# Tuning a nanobody against a DUF86 domain-containing protein

The target, a DUF86 domain-containing protein from Bacteroidota: MFPSNIELLKHILEEVSFVLSSTKEKDKTTVINDPVLSRAIVRSLEIIGEASAKVDPEFKILYPHIEWRKITATRNHLIHVYFGIDYDIVWDIIISKLPDLENDIAEIISAN

The starting nanobody, numbered sequentially like the target: EVQLVESGGGLVQPGGSLRLSCVGSGRNFNRYPVGWYRQAPGQEPEFLARITLIGFTTYADSVKGRFTISRDLAKSTVYLQMDYLKPEDTAVYYCNAEGTSKRPDAWGQGTQVTVSS

Predicted complex (target, then binder):
Amino acid sequence: MFPSNIELLKHILEEVSFVLSSTKEKDKTTVINDPVLSRAIVRSLEIIGEASAKVDPEFKILYPHIEWRKITATRNHLIHVYFGIDYDIVWDIIISKLPDLENDIAEIISAN
Amino acid sequence: EVQLVESGGGLVQPGGSLRLSCVGSGRNFNRYPVGWYRQAPGQEPEFLARITLIGFTTYADSVKGRFTISRDLAKSTVYLQMDYLKPEDTAVYYCNAEGTSKRPDAWGQGTQVTVSS
Repeated sequence: MFPSNIELLKHILEEVSFVLSSTKEKDKTTVINDPVLSRAIVRSLEIIGEASAKVDPEFKILYPHIEWRKITATRNHLIHVYFGIDYDIVWDIIISKLPDLENDIAEIISAN
Repeated sequence: EVQLVESGGGLVQPGGSLRLSCVGSGRNFNRYPVGWYRQAPGQEPEFLARITLIGFTTYADSVKGRFTISRDLAKSTVYLQMDYLKPEDTAVYYCNAEGTSKRPDAWGQGTQVTVSS
């Protein structure tokens, strides 16, 4: 049995909450240079993208303010065979996108 | 708009304990991540602890092991249990409901904690 849309959103929220909490009050250099934390963050961003891809398209239409395609594409932007991880993109996602995503997902969950 | 009210501060001897409460207005409070901060006179505010809707918690190193953040969604309340208090814990303690790009953070008025022999 595949997870419901709400179960997928709960998984997304768990990963977003982990990333935001793990980076709270830390600067970019500290986060990127921590080999354990930086790998954990990248893994969480991959899980967010994978879970987002599994959410039904008809469900996504109900919440058009969420940038579903960008979230799903995050995984593709983070993994480069030859050049490694682009941590400037990772940091931008953490600072400018994840706080809004955390709020938006939590709102959907609390309304259902 | 979320409104926050802290309570539970007071005077306590070193080694003592206090439990602070942060009561939020409205049902939307429960979806906000909530943090506790403190500020002593002449110092920058200090992050202490953070809790989310799903109960994920984070602590500053300075209080890890002594402070515990918890949340009662039914009461729209977030708690900070403070154990083994020291004089350096003396400060005004604030709770914060974290904002987004579309709304600012909400802060309580603060509650004074004084640890003195």

Every structure and binding effect described here is computed, and none has been measured.

Mutant 1. P33A replaces a rigid proline in the binder's CDR1 with alanine. The starting design, our current lead, has no reliable pose on the target, so Pro33 has no contacts to report. The P33A variant shows poorer predicted binding. It has no reliable pose either, which leaves the cause open.

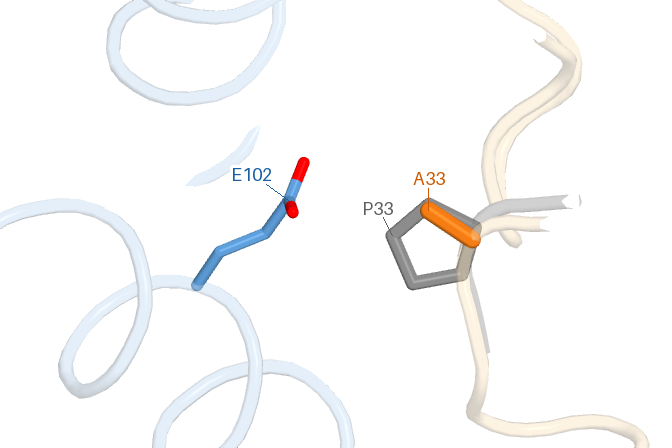
P33A near the target's Glu102, with the old side chain in gray, the new one in orange and target residues in blue. Only one of the repeated predictions is pictured each time, with dashes for its possible hydrogen bonds; the description keeps to bonds found in a majority of the models.

Mutant 2. I54Y swaps the branched Ile54 of CDR2, which has no established partner, for a larger aromatic residue. With I54Y engineered in, the target is expected to find the binder a looser partner. The complex remains too uncertain to show why.

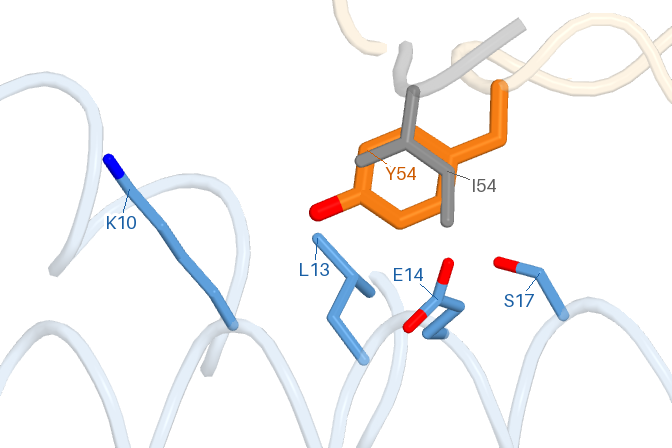
I54Y with the target's Lys10, Leu13, Glu14 and Ser17.

Mutant 3. R50Q and T52D remove a positive charge from CDR2 and add a negative one, at positions with no assigned contacts. The binder's modelled grip on the target loosens. No dependable pose emerges, and neither replacement can be singled out.

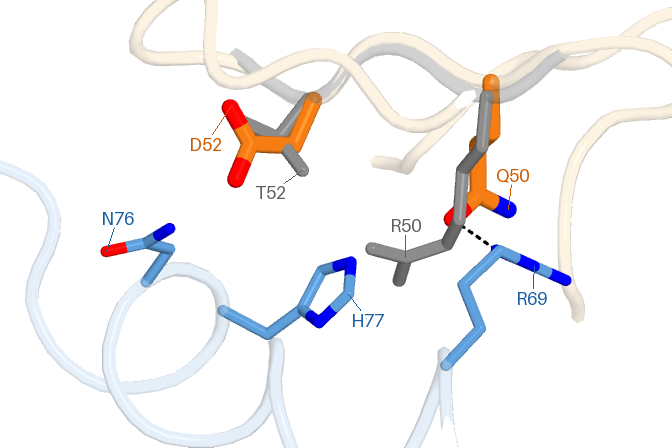
R50Q and T52D with the target's Arg69, Asn76 and His77, the old binder overlaid on the new pose.

Mutant 4. I54F returns to the binder's Ile54, whose surroundings are unknown, with an aromatic ring that lacks tyrosine's hydroxyl. Predicted affinity after I54F is reduced. There is no trustworthy placement, but two similar results suggest that ring bulk matters more here than the hydroxyl.

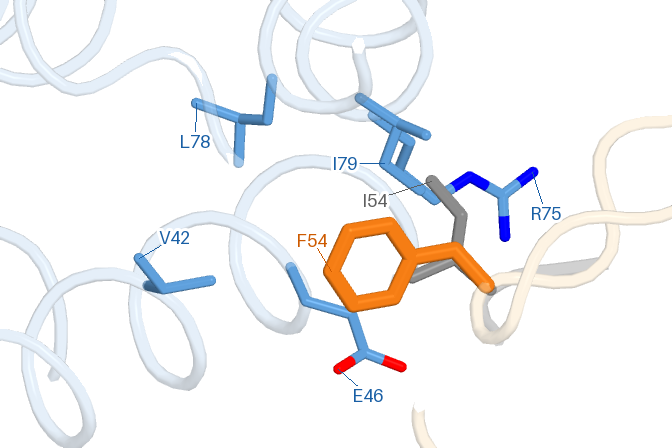
I54F with the target's Val42, Glu46, Arg75, Leu78 and Ile79, the old binder overlaid on the new pose.

Mutant 5. P33Y puts a large ring into CDR1, while T52S trims a methyl group from CDR2. Neither original residue has a defined contact. Compared with the current lead, this binder shows a predicted loss of affinity. Its position on the target is unresolved, so contacts offer no explanation.

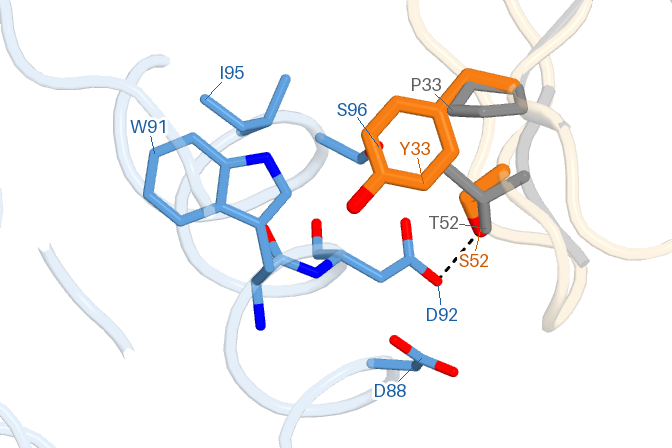
P33Y and T52S with the target's Asp88, Trp91 and Asp92, the old binder overlaid on the new pose.

Mutant 6. R103Q exchanges a CDR3 arginine of unknown contacts for neutral glutamine. The replacement leaves computed affinity about as it is. With neither version convincingly docked, this says little about what the position could do in a settled complex.

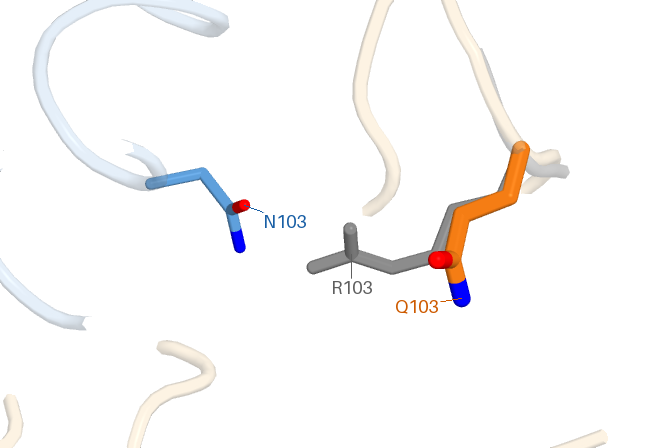
R103Q beside the target's Asn103.

Mutant 7. T58A strips the hydroxyl and a methyl group from CDR2's Thr58, which has no identified partner. The T58A variant shows essentially unchanged predicted binding. The pose stays uncertain, and the starting design remains the current lead.

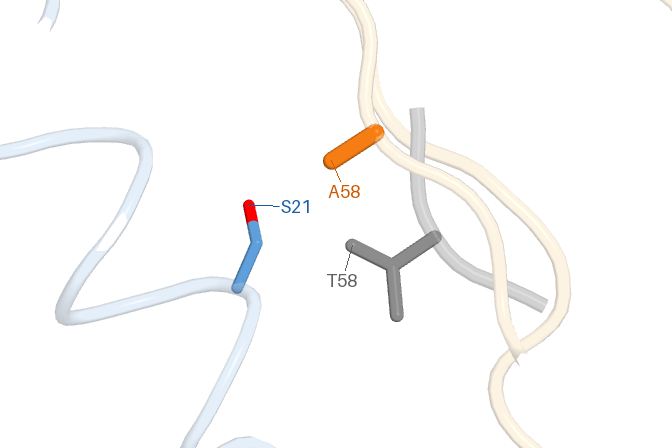
T58A beside the target's Ser21.

Mutant 8. R31E reverses a charge in CDR1, and R103T removes one from CDR3. Neither arginine has a dependable contact. The target is expected to find this mutant a looser partner. No clear pose appears to explain the drop or divide it between the replacements.

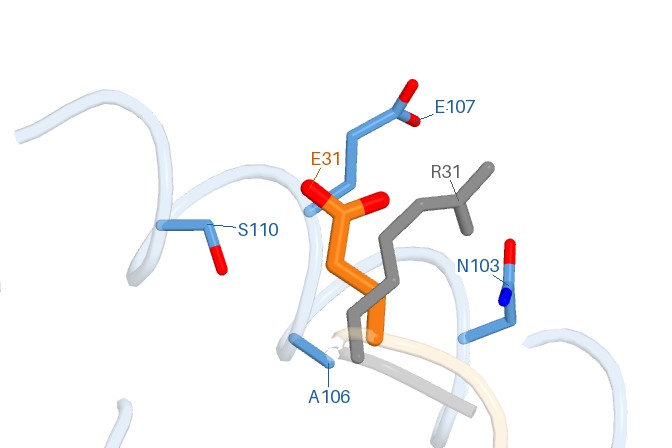
R31E, one of the two replacements, with the target's Asn103, Ala106, Glu107 and Ser110.

Mutant 9. R31I makes the same CDR1 position hydrophobic, and T52N gives CDR2 an amide. Neither Arg31 nor Thr52 has a defined partner. The binder's predicted grip tightens greatly, and the pair is carried forward as the current lead. A credible pose now appears on the target's helices. The binder's Ile31 rests against the target's Ala106 and Glu107, while its Asn52 hydrogen-bonds to the target's Ser17 and Glu102. Isoleucine plausibly suits the small nonpolar patch, and an amide can link two residues far apart in sequence. The replacements arrive together, so neither gets sole credit.

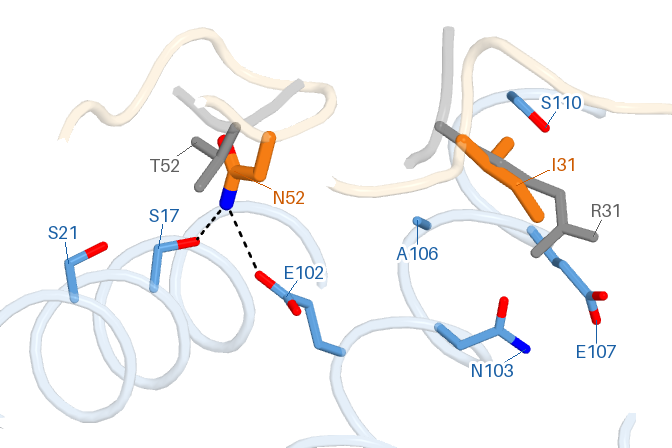
R31I and T52N with the target's Ser17, Glu102, Ala106 and Glu107.

Mutant 10. I54Y is now combined with S101R in CDR3. In the current lead, Ile54 lies against the target's Leu13 and Glu14, and Ser101 hydrogen-bonds to the target's Asp100 through both backbone and side chain. Predicted affinity after these replacements is sharply reduced. The well-defined pose disappears. Both new residues are larger and could crowd close-fitting sites, though their effects cannot be separated.

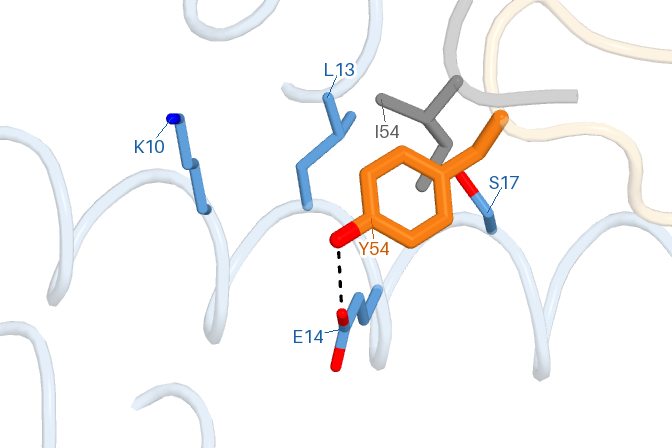
I54Y, one of the two replacements, with the target's Lys10, Leu13, Glu14 and Ser17.

Mutant 11. K102R changes one positive CDR3 residue for another. The binder's Lys102 holds no lasting contact with the target. Compared with the current lead, the binder carrying K102R shows a predicted gain in affinity, and it becomes the new lead. Its Arg102 forms salt bridges with the target's Asp100 and Asp104. Since the charge is unchanged, geometry is the likely reason: arginine's broad guanidinium group can engage neighboring carboxylates more readily than lysine's single amine.

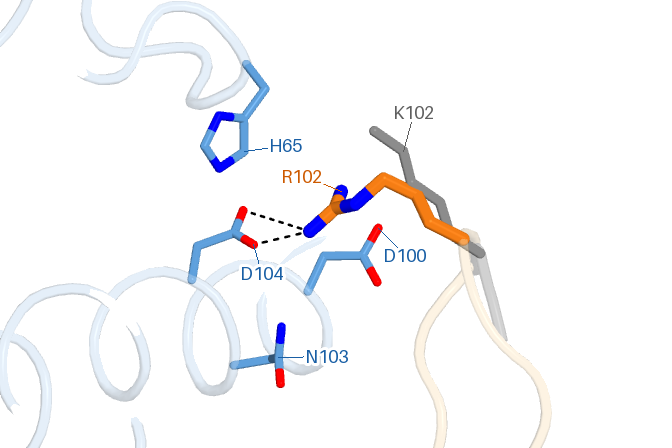
K102R with the target's His65, Asp100, Asn103 and Asp104.

Mutant 12. I31N makes a CDR1 residue polar, and R103L makes a CDR3 residue nonpolar. The binder's Ile31 sits on the target's Ala106 and Glu107, and its Arg103 hydrogen-bonds to the target's Asn103. The pair weakens computed affinity severely. The mutant no longer docks convincingly. Asparagine is a poor substitute for a hydrophobic contact, and leucine's side chain cannot hydrogen-bond, so either or both may be responsible.

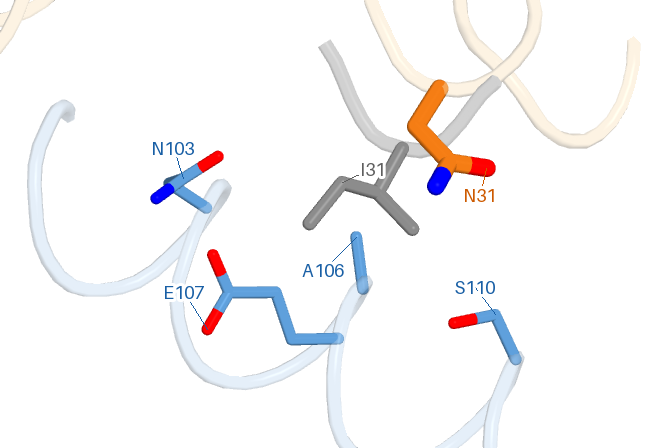
I31N, one of the two replacements, with the target's Asn103, Ala106, Glu107 and Ser110.

Mutant 13. T58Y enlarges CDR2's Thr58, which hydrogen-bonds to the target's Ser21 and touches both Ser21 and Lys24. The T58Y variant shows roughly unchanged predicted binding and is not kept. Tyr58 gives up the hydrogen bond and leans on the target's Phe18, Ser21 and Ser22. Elsewhere, the binder's Pro33 gains contact with the target's Glu102, and its Arg50 meets and hydrogen-bonds to Ser21. However, its Asn52 loses the bond to Glu102, and its Phe56 leaves Ser21. The gains and losses appear to cancel.

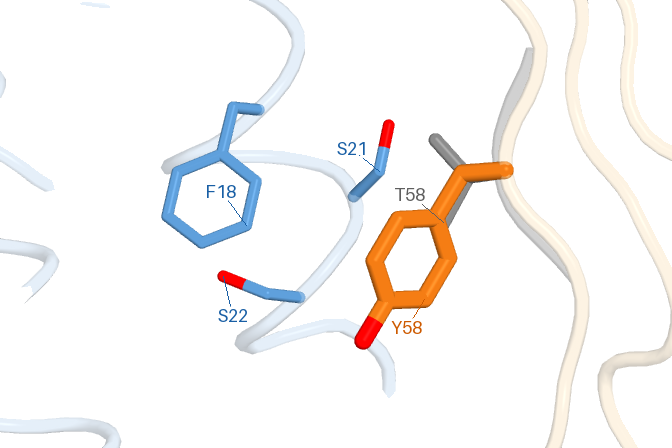
T58Y with the target's Phe18, Ser21 and Ser22, the old binder overlaid on the new pose.

Mutant 14. S101H, made alone, replaces the CDR3 serine whose backbone and hydroxyl both bond to the target's Asp100. With S101H engineered in, the target is expected to find the binder a looser partner. His101 touches Asp100 and hydrogen-bonds to it, but the backbone bond is gone. The ring probably keeps the loop from approaching as closely as serine allows.

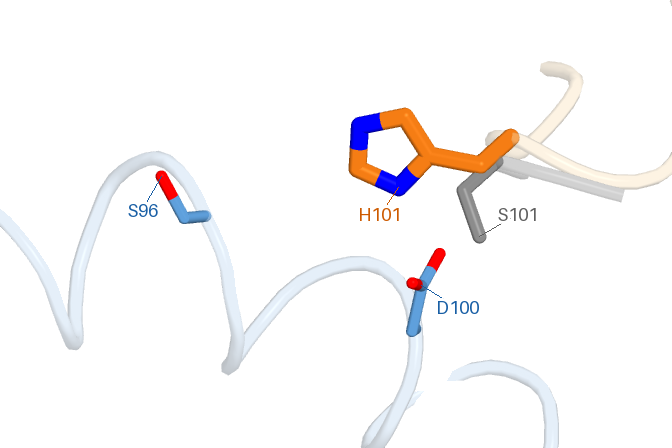
S101H with the target's Ser96 and Asp100.

Mutant 15. L53Y places an aromatic residue in CDR2, where Leu53 contacts the target's Ala106 and Ile109. The binder's modelled grip tightens, and this mutant becomes the current lead. Tyr53 stays on Ala106 and touches the target's Ser110 in place of Ile109. A flat ring may cover these small helix residues better than leucine does, although the changed contacts alone do not establish the cause.

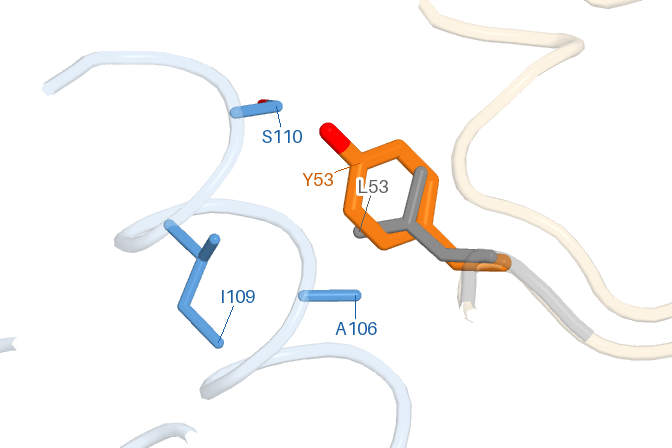
L53Y with the target's Ala106, Ile109 and Ser110.

Mutant 16. I31R restores the original CDR1 arginine in place of the isoleucine that contacts the target's Ala106 and Glu107. Predicted affinity after I31R is reduced. Arg31 touches the target's Glu107 and Ser110 and forms a salt bridge with Glu107, but it leaves Ala106. An exposed ion pair apparently does not repay the lost nonpolar contact. This single replacement shows that Ile31 contributes in its own right, while the pose survives without it.

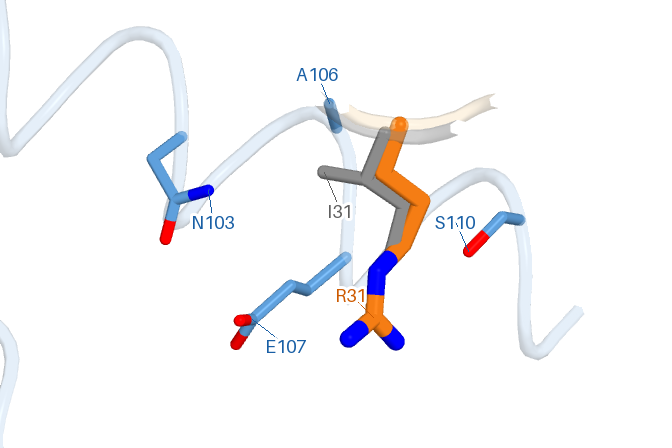
I31R with the target's Asn103, Ala106, Glu107 and Ser110.

Mutant 17. Y53Q removes the CDR2 ring lying on the target's Ala106 and Ser110, and S101A removes the CDR3 hydroxyl bonded to the target's Asp100. Compared with the current lead, this binder shows a large predicted loss of affinity. Gln53 contacts the target's Glu102 and Ala106, and Ala101 keeps only the backbone bond to Asp100. Hydrogen bonds from the binder's Tyr37 to the target's Lys24, and from its Thr58 to Ser21, also vanish. The disturbance seems to spread across the interface, but cannot be pinned on either replacement.

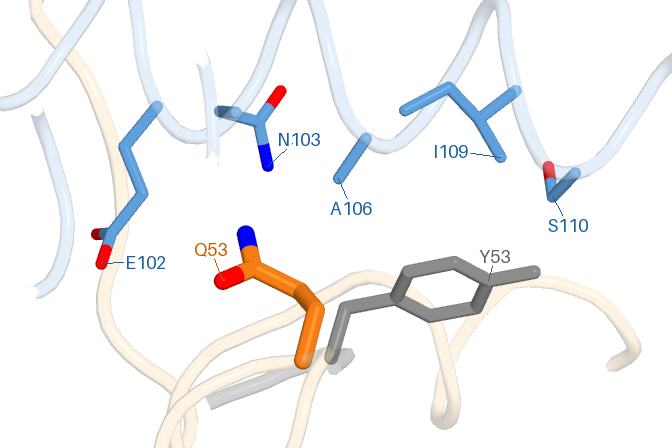
Y53Q, one of the two replacements, with the target's Glu102, Ala106, Ile109 and Ser110.

Mutant 18. P33T introduces a hydroxyl in CDR1, where Pro33 only grazes the target's Glu102. The replacement leaves computed affinity much as it is and is not adopted. Thr33 hydrogen-bonds to Glu102, the binder's Asn28 bonds to the target's Glu107, and its Ile54 gains contact with Ser17. Its Thr58 shifts its bond to the backbone of the target's Ser21. Meanwhile, the binder's Arg50 loses both its salt bridge with Glu102 and its unfavorable proximity to the target's Lys24. This looks like an even trade.

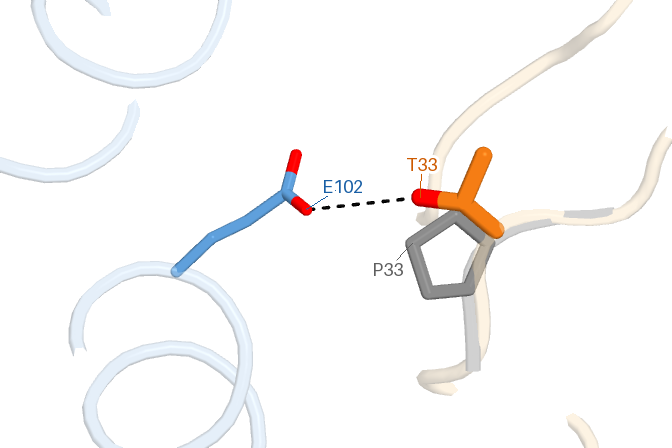
P33T beside the target's Glu102.

The best design overall is mutant 15, which carries R31I, T52N, L53Y and K102R. It has a confidently modelled interface and far better predicted binding than the start.

Its sequence: EVQLVESGGGLVQPGGSLRLSCVGSGRNFNIYPVGWYRQAPGQEPEFLARINYIGFTTYADSVKGRFTISRDLAKSTVYLQMDYLKPEDTAVYYCNAEGTSRRPDAWGQGTQVTVSS

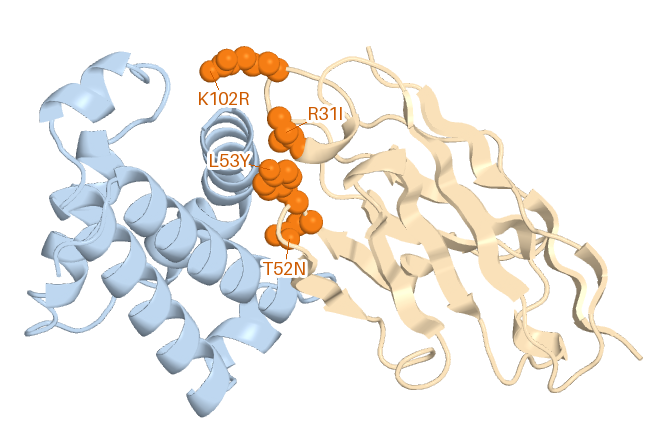
The final complex, with the target in pale blue, the binder in pale orange and side chains that differ from the start as orange spheres.

What does this target want from a binder? The predictions favor nonpolar cover around its Ala106, supplied by isoleucine at binder position 31 and tyrosine at 53. Between these helical surfaces and the target's Ser17 side, they favor an amide at 52 that bonds to both Ser17 and Glu102, though Asn52 is never tested alone. The binder's Ile54 covers the target's Leu13 and Glu14, and its Phe56 covers Ser17, Phe18 and Ser21.

In CDR3, the models favor a small hydroxyl-bearing residue at 101 to hold the target's Asp100, beside the binder's Thr100, which rests on the target's Asn103. They also prefer arginine to lysine at 102, although its salt bridges are not among the final model's contacts. The target's Lys24 is held by the binder's framework Tyr37 and Phe47, along with Thr58 and a salt bridge from Glu98. The binder's Arg50 pairs with the target's Glu102, though Arg50 and Glu98 each also sit near a like charge.

The predictions argue against aromatic rings at binder position 54, bulk at 101, and charged or polar residues at 31. Threonine at 33 and tyrosine at 58 are tolerated without predicted benefit, a reminder that a new contact helps little when it costs existing ones.